# Side-chain substitutions in a nanobody against a Uma2 family endonuclease

The site on this target, a Uma2 family endonuclease from Chloroflexota, mixes aromatic and aliphatic side chains with polar groups across strands, helices and loops. A nanobody must fit this uneven surface closely while compensating any polar group that it takes out of water.

Target sequence, possibly a single domain: MSEGLENRERDLEKKRKDYAEGGIPEYWIIDPQEQKITVLKLEGVAYAVHGEFAPGVSASSALLNGFSVDVEAVFAAAKQ

Starting nanobody sequence: QVQLVESGGGLVQPGGSLRLSCAASGIPFHIIAEGWYRQAPGKQRELVARSILGVLTEYADSVKGRFTISRDNDKSTVYLQMNSLKPEDTAVYYCNIIYPDARSNGMGESWGQGTQVTVSS

Structure prediction before any mutation:
Amino acid sequence: MSEGLENRERDLEKKRKDYAEGGIPEYWIIDPQEQKITVLKLEGVAYAVHGEFAPGVSASSALLNGFSVDVEAVFAAAKQ
Amino acid sequence: QVQLVESGGGLVQPGGSLRLSCAASGIPFHIIAEGWYRQAPGKQRELVARSILGVLTEYADSVKGRFTISRDNDKSTVYLQMNSLKPEDTAVYYCNIIYPDARSNGMGESWGQGTQVTVSS
């Protein structure tokens, strides 16, 4: 049953909305099940997707040039 | 501006343990990276532990295997668990965070005021 996934999705939607209302200009979502990191950039009053990053590439910040995170390393650390 | 308050420091014997806490408060924010630094008398401030997104960690060689950085997103708190403490770990410990800052529309950085850790017999 997907009850835990449904609660997680509801929590993420609330946090996304709260962050946009607070004017938080960048928001990083780590998804262990889909093995991806999503970076959102605030454009106006809503988030647009800056990028979705899978193992094998680096996740980049939309705000800080040169800041990136090795996606494979993140998920390898989580499995340890 | 995000405010950071460290706690958990104190006097401990060699071989002992301490857990430092760094409580972040203020308007809602999203921590991208957090770190613990230390400064002993007469020395430069040095990195002790850093974490990106709460999962990708880096440690100074002198503390690897003894110290662990972690965070609790629900409490907006960053921790440093210090085990097998040595006199050489004596220092003021500072936390910092890097976060997207609504005021500057860029990345902000905040530092705590420090907490003293003394390892002595």

All structures and outcomes here are computed predictions, and none is a measurement. Residues are numbered sequentially along each chain, without an antibody numbering scheme. Substitutions are always in the binder, within its loops CDR1, CDR2 and CDR3, and the starting design is the first running best.

## 1. H30D

In CDR1, H30 lies against target Y19, Y27 and W28 and hydrogen-bonds to the W28 backbone. Compared with the running best, the binder carrying H30D shows a loss of predicted affinity. This candidate cannot be placed reliably on the target. Aspartate probably lacks the size and the hydrogen-bond donor to replace the imidazole ring.

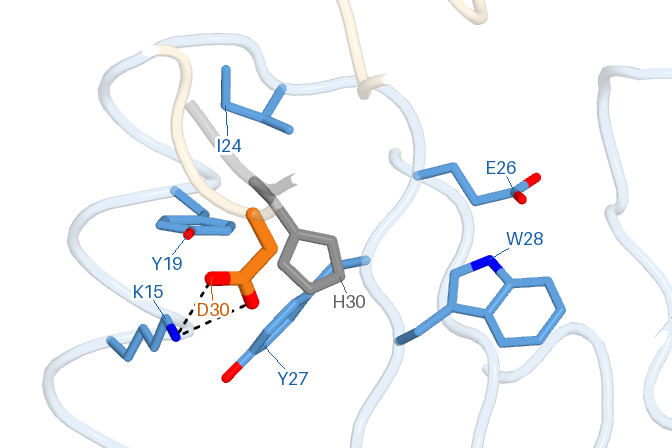
H30D near target Y19, Y27 and W28, with the old side chain gray, the new one orange and target residues blue. The close-ups each come from a single predicted structure, whose polar contacts are dashed; the text counts only contacts that most of the models share.

## 2. H30V, N105I and G106F

H30 occupies the same aromatic patch, while N105 and G106 in CDR3 only graze target P25 and L63. The binder is modified through H30V, N105I and G106F, and its predicted affinity falls. No dependable binding geometry emerges. Valine cannot form a side-chain hydrogen bond, which may contribute, but the three effects are inseparable.

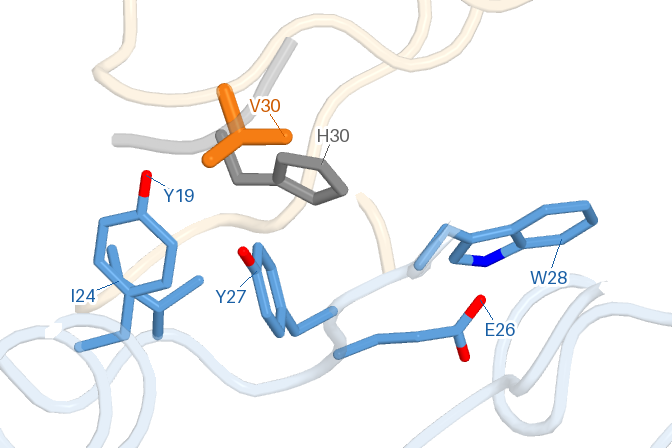
H30V near target Y19, Y27 and W28.

## 3. V55M, P100N and N105M

V55 in CDR2 contacts target V74. In CDR3, P100 rests on target I24, P25 and E26, and N105 is peripheral. Incorporating V55M, P100N and N105M is predicted to reduce affinity. The new contacts are uncertain, although exchanging rigid proline for polar asparagine may loosen the loop's fit.

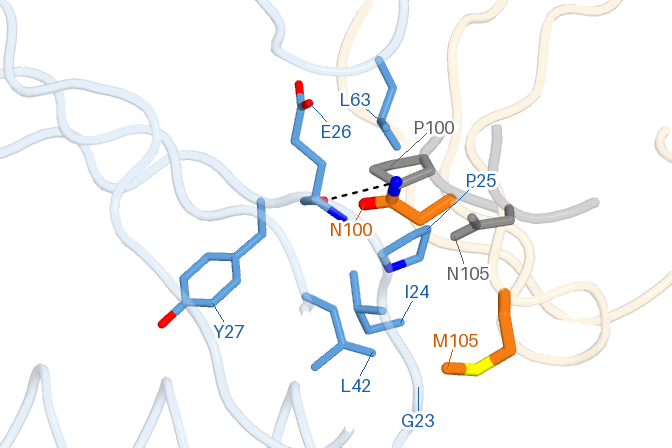
P100N and N105M near target I24, P25, E26 and L63.

## 4. F29L, N105R and G106R

The backbone of F29 in CDR1 hydrogen-bonds to target Y19, and binder N105 and G106 skim target P25 and L63. Relative to the running best, the candidate carrying F29L, N105R and G106R shows a gain in predicted affinity. L29 now packs against target Y19 and R105 against target G23, while R106 remains marginal. Either new contact could contribute. All three substitutions are carried forward.

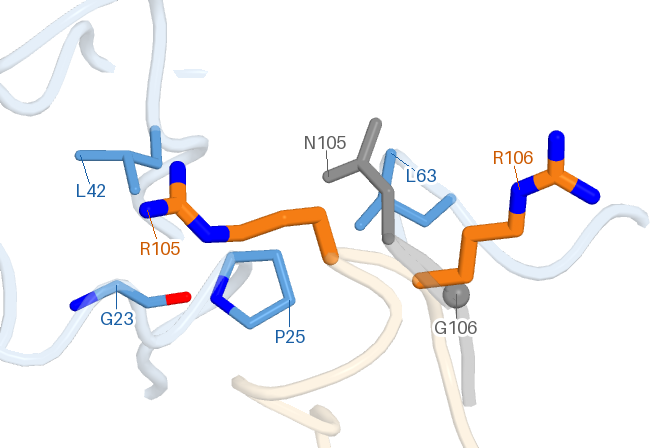
N105R and G106R near target G23, P25, L42 and L63.

## 5. A102D, R105S and M107I

In CDR3, A102 contacts target G23 and I24, R105 meets target G23, and M107 lies on target E26, L63 and L64. With A102D, R105S and M107I, predicted affinity falls sharply. The complex has no reliable arrangement. A carboxylate in a close-packed position and shorter reach at the other two are plausible causes.

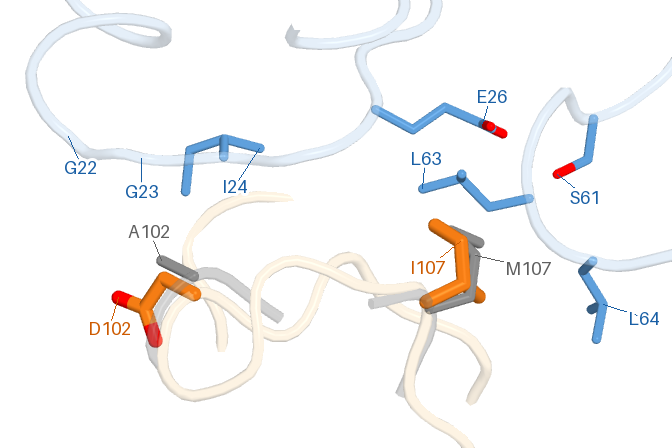
M107I and A102D near target G23, I24, E26, L63 and L64.

## 6. R105D

R105 rests against G23 in a target loop. Incorporating R105D alone is expected to reduce affinity. D105 only brushes target P25 and L63, as the original asparagine does. Aspartate is probably too short to keep the G23 contact, and the reversed charge may also matter.

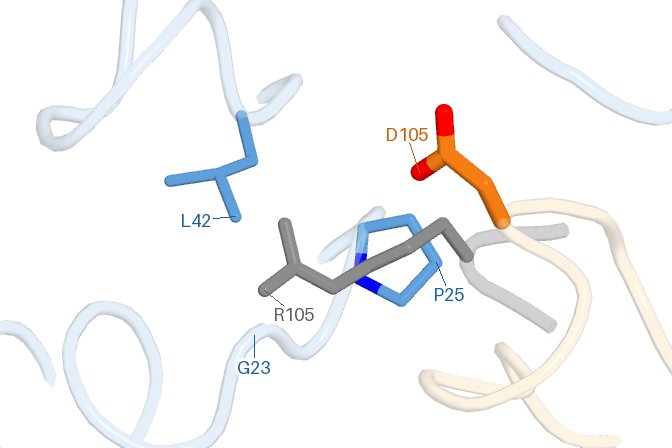
R105D near target G23, P25 and L42.

## 7. L29F, I32F and A102L

L29 contacts target Y19, I32 in CDR1 contacts target W28 and F67, and A102 sits on target G23 and I24. Against the running best, the binder carrying L29F, I32F and A102L shows a large loss of predicted affinity. Its placement is unresolved. Since the starting design accommodates F29, crowding at position 32 or 102 seems the likelier explanation.

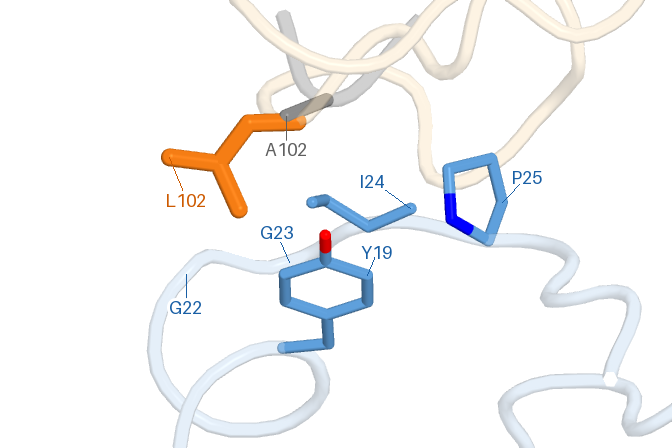
A102L near target G22, G23 and I24, with the candidate overlaid on the earlier design's pose.

## 8. L56Q, P100V and A102G

L56 in CDR2 lies on the target's helical A73 and V74, while P100 and A102 cover the target segment from G23 to E26. The binder is altered through L56Q, P100V and A102G, and its computed affinity drops steeply. No trustworthy pose results. Added polarity against the helix and a more flexible CDR3 may both be costly.

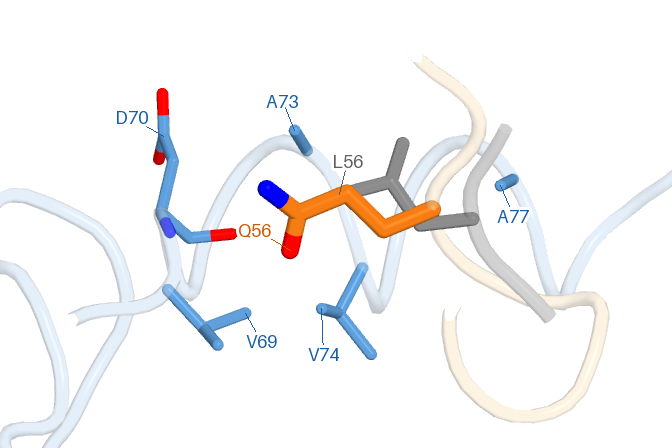
L56Q near target V69, A73 and V74, with the candidate overlaid on the earlier design's pose.

## 9. A33M

A33 in CDR1 hardly reaches target F67. Incorporating A33M is predicted to boost affinity. M33 packs against that ring, suggesting that its long, flexible, nonpolar side chain fills space that alanine leaves open. The gain comes even though L29 ceases to pack on target Y19 and R105 on target G23. A33M joins the running best.

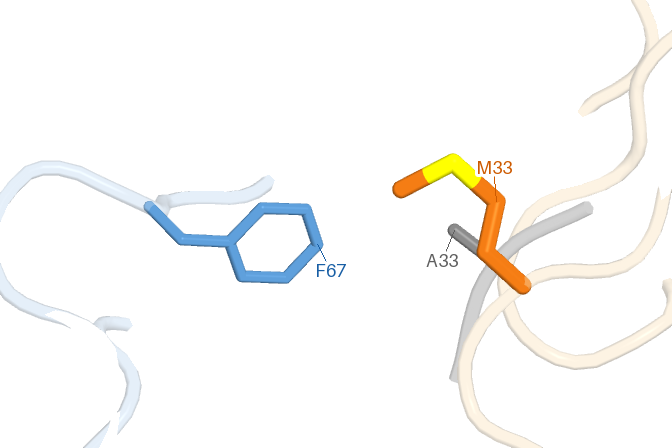
A33M beside target F67.

## 10. I52L

In the running best, I52 in CDR2 also contacts target F67. By comparison, the binder carrying I52L shows a large loss of modelled affinity. L52 meets target V69 instead, and binder V55 loses its contact with target V74. Because the two side chains are isomers, the cause is probably shape: moving the branch point may shift how CDR2 sits.

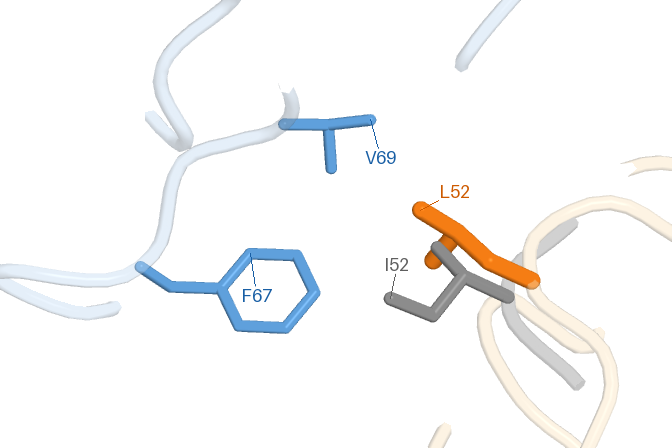
I52L near target F67 and V69.

## 11. L56I, D101E and A102G

L56 contacts target A73, D101 in CDR3 grazes target P25, and A102 rests on target G23 and I24. Once L56I, D101E and A102G are introduced, predicted affinity falls markedly. I56 contacts target A73 and V74, E101 stays marginal, and R105 gains a hydrogen bond to the target L42 backbone. G102, however, only skims target G23 and P25, so losing the alanine methyl is a plausible, unisolated cause.

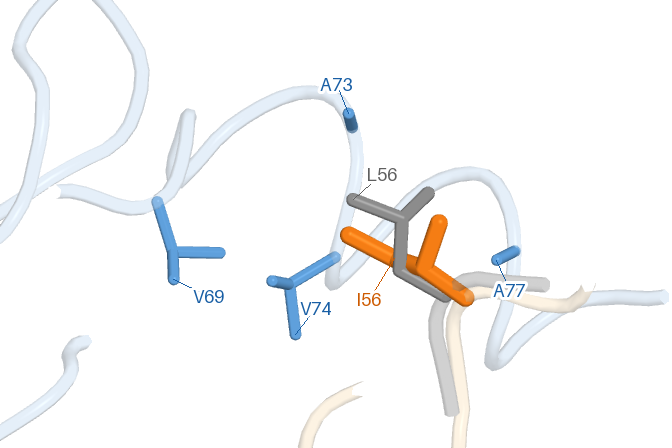
L56I near target V69, A73, V74 and A77.

## 12. H30D

In the current background, H30 still contacts target Y19, Y27 and W28 and bonds to the W28 backbone. Incorporating H30D is predicted to reduce affinity here too. D30 keeps only the Y19 contact, and the hydrogen bond from the binder's L29 backbone to target Y19 also disappears. Histidine appears to supply both ring packing and a polar anchor, consistent with candidates 1 and 2.

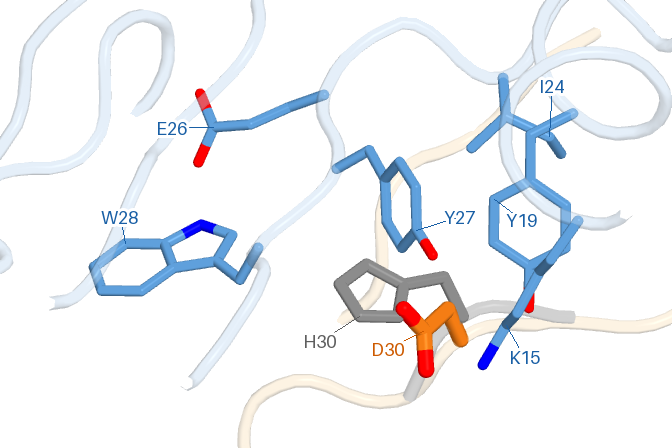
H30D near target K15, Y19, Y27 and W28.

## 13. L53I, V55Y and G108S

In CDR2, L53 contacts target W28 and I30, and V55 contacts target V74, A77 and A78. G108 in CDR3 has no lasting partner. Compared with the running best, the binder carrying L53I, V55Y and G108S shows a gain in predicted affinity.

I53 keeps both contacts and adds target V74, Y55 spans target I30, V74 and A78, and L56 gains target V69. S108 makes no consistent contact. Fuller packing between the target's strands and helix is the likely reason, although no substitution is tested alone. All three are carried forward.

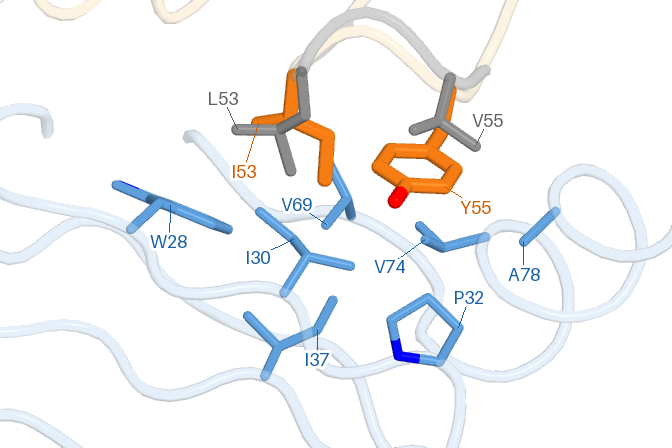
V55Y and L53I near target W28, I30, V74 and A78.

## 14. Y55V, L56G and P100V

Y55 covers target I30, V74 and A78, L56 covers target V69, A73 and V74, and P100 lies along target I24 to E26. The binder is modified through Y55V, L56G and P100V, and its predicted affinity falls greatly. Its position on the target is uncertain. CDR2 gives up considerable nonpolar surface and CDR3 a backbone constraint, either of which could be responsible.

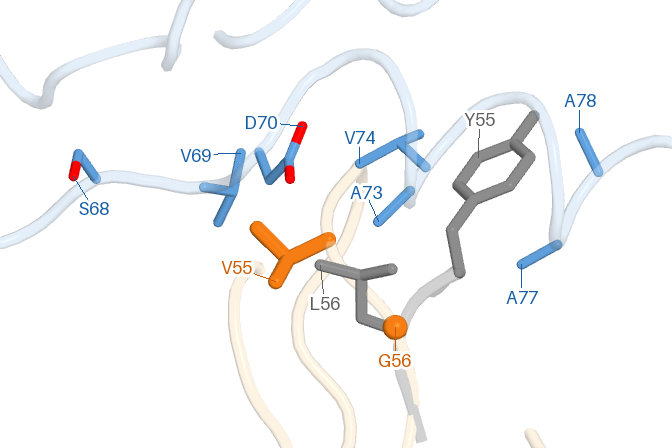
Y55V and L56G near target V69, A73, V74 and A78, with the candidate overlaid on the earlier design's pose.

## 15. L29I, L56F and P100I

L29 now touches target Y19 only lightly, whereas L56 packs against target V69, A73 and V74, and P100 against target I24 to E26. Incorporating L29I, L56F and P100I is expected to reduce affinity substantially. New contacts cannot be assigned. Phenylalanine may crowd the helix, and isoleucine may not preserve the loop shape set by proline.

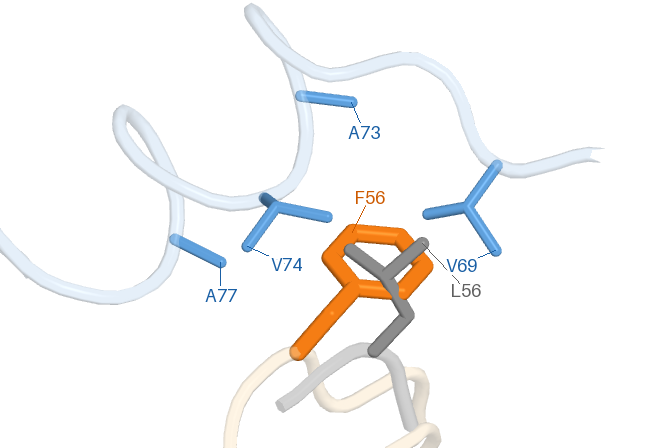
L56F near target V69, A73, V74 and A77.

## 16. L29Q, Y55N and R105Y

Y55 bridges target I30, V74 and A78, while L29 grazes target Y19 and R105 lies loosely near target G23, P25, L42, G44 and L63. Relative to the running best, the candidate carrying L29Q, Y55N and R105Y shows a large loss of computed affinity. No convincing complex forms in the prediction. Small, polar asparagine probably suits the nonpolar patch poorly, though the other changes may contribute.

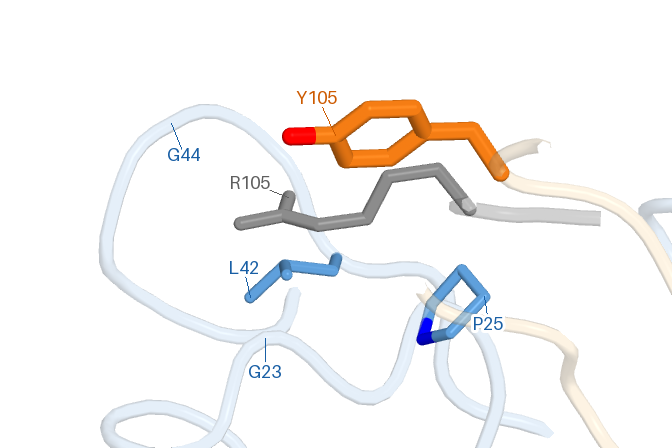
R105Y near target G23, P25, L42 and G44.

## 17. L29V, I53L and Y55H

L29 skims target Y19, I53 contacts target W28, I30 and V74, and Y55 contacts target I30, V74 and A78. With L29V, I53L and Y55H, predicted affinity falls sharply.

V29 remains marginal, L53 trades target V74 for V69, and H55 retains only target V74. Binder I52 and L56 lose their packing on target F67 and V69, respectively. A new salt bridge between binder D74 and target K15 apparently cannot offset this looser CDR2 fit.

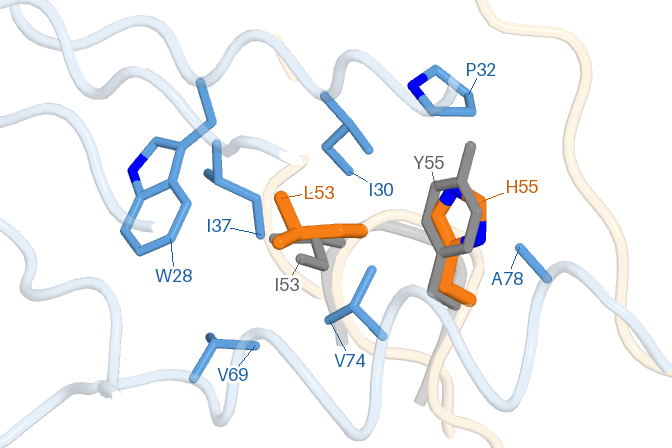
Y55H and I53L near target W28, I30, V69, V74 and A78.

## Final design

Candidate 13 is the best overall, combining F29L, A33M, L53I, V55Y, N105R, G106R and G108S. It is predicted to bind far better than the starting nanobody, and its interface is modelled with confidence.

Final sequence: QVQLVESGGGLVQPGGSLRLSCAASGIPLHIIMEGWYRQAPGKQRELVARSIIGYLTEYADSVKGRFTISRDNDKSTVYLQMNSLKPEDTAVYYCNIIYPDARSRRMSESWGQGTQVTVSS

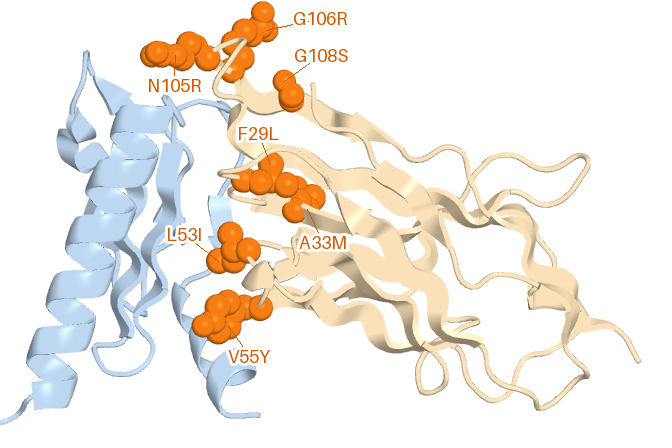
The final complex, with the target pale blue, the binder pale orange and side chains that differ from the start as orange spheres.

## What this target wants from a binder

The predictions favor closely fitted, mostly nonpolar contacts from all three loops. In CDR1, they favor histidine at 30, which packs among target Y19, Y27 and W28 and hydrogen-bonds to the W28 backbone. Binder P28 and I32 extend this coverage of aromatic rings, and methionine at 33 has the length to reach target F67.

In CDR2, the preferred set is isoleucine at 52 against target F67, then I53, a large aromatic at 55 in the form of tyrosine, and L56. The last three together cover target W28, I30, V69 and the helix face from A73 to A78.

In CDR3, rigid P100 and small A102 follow the target segment from G23 to E26, and M107 reaches target E26, L63 and L64. Support for these three is indirect, since each is only changed alongside other positions. At the peripheral position 105, arginine is favored over aspartate.

The predictions argue against aspartate at binder position 30 and against even the conservative I52L. Less directly, they disfavor replacing P100, resizing A102, or putting smaller or more polar side chains at 55 and 56.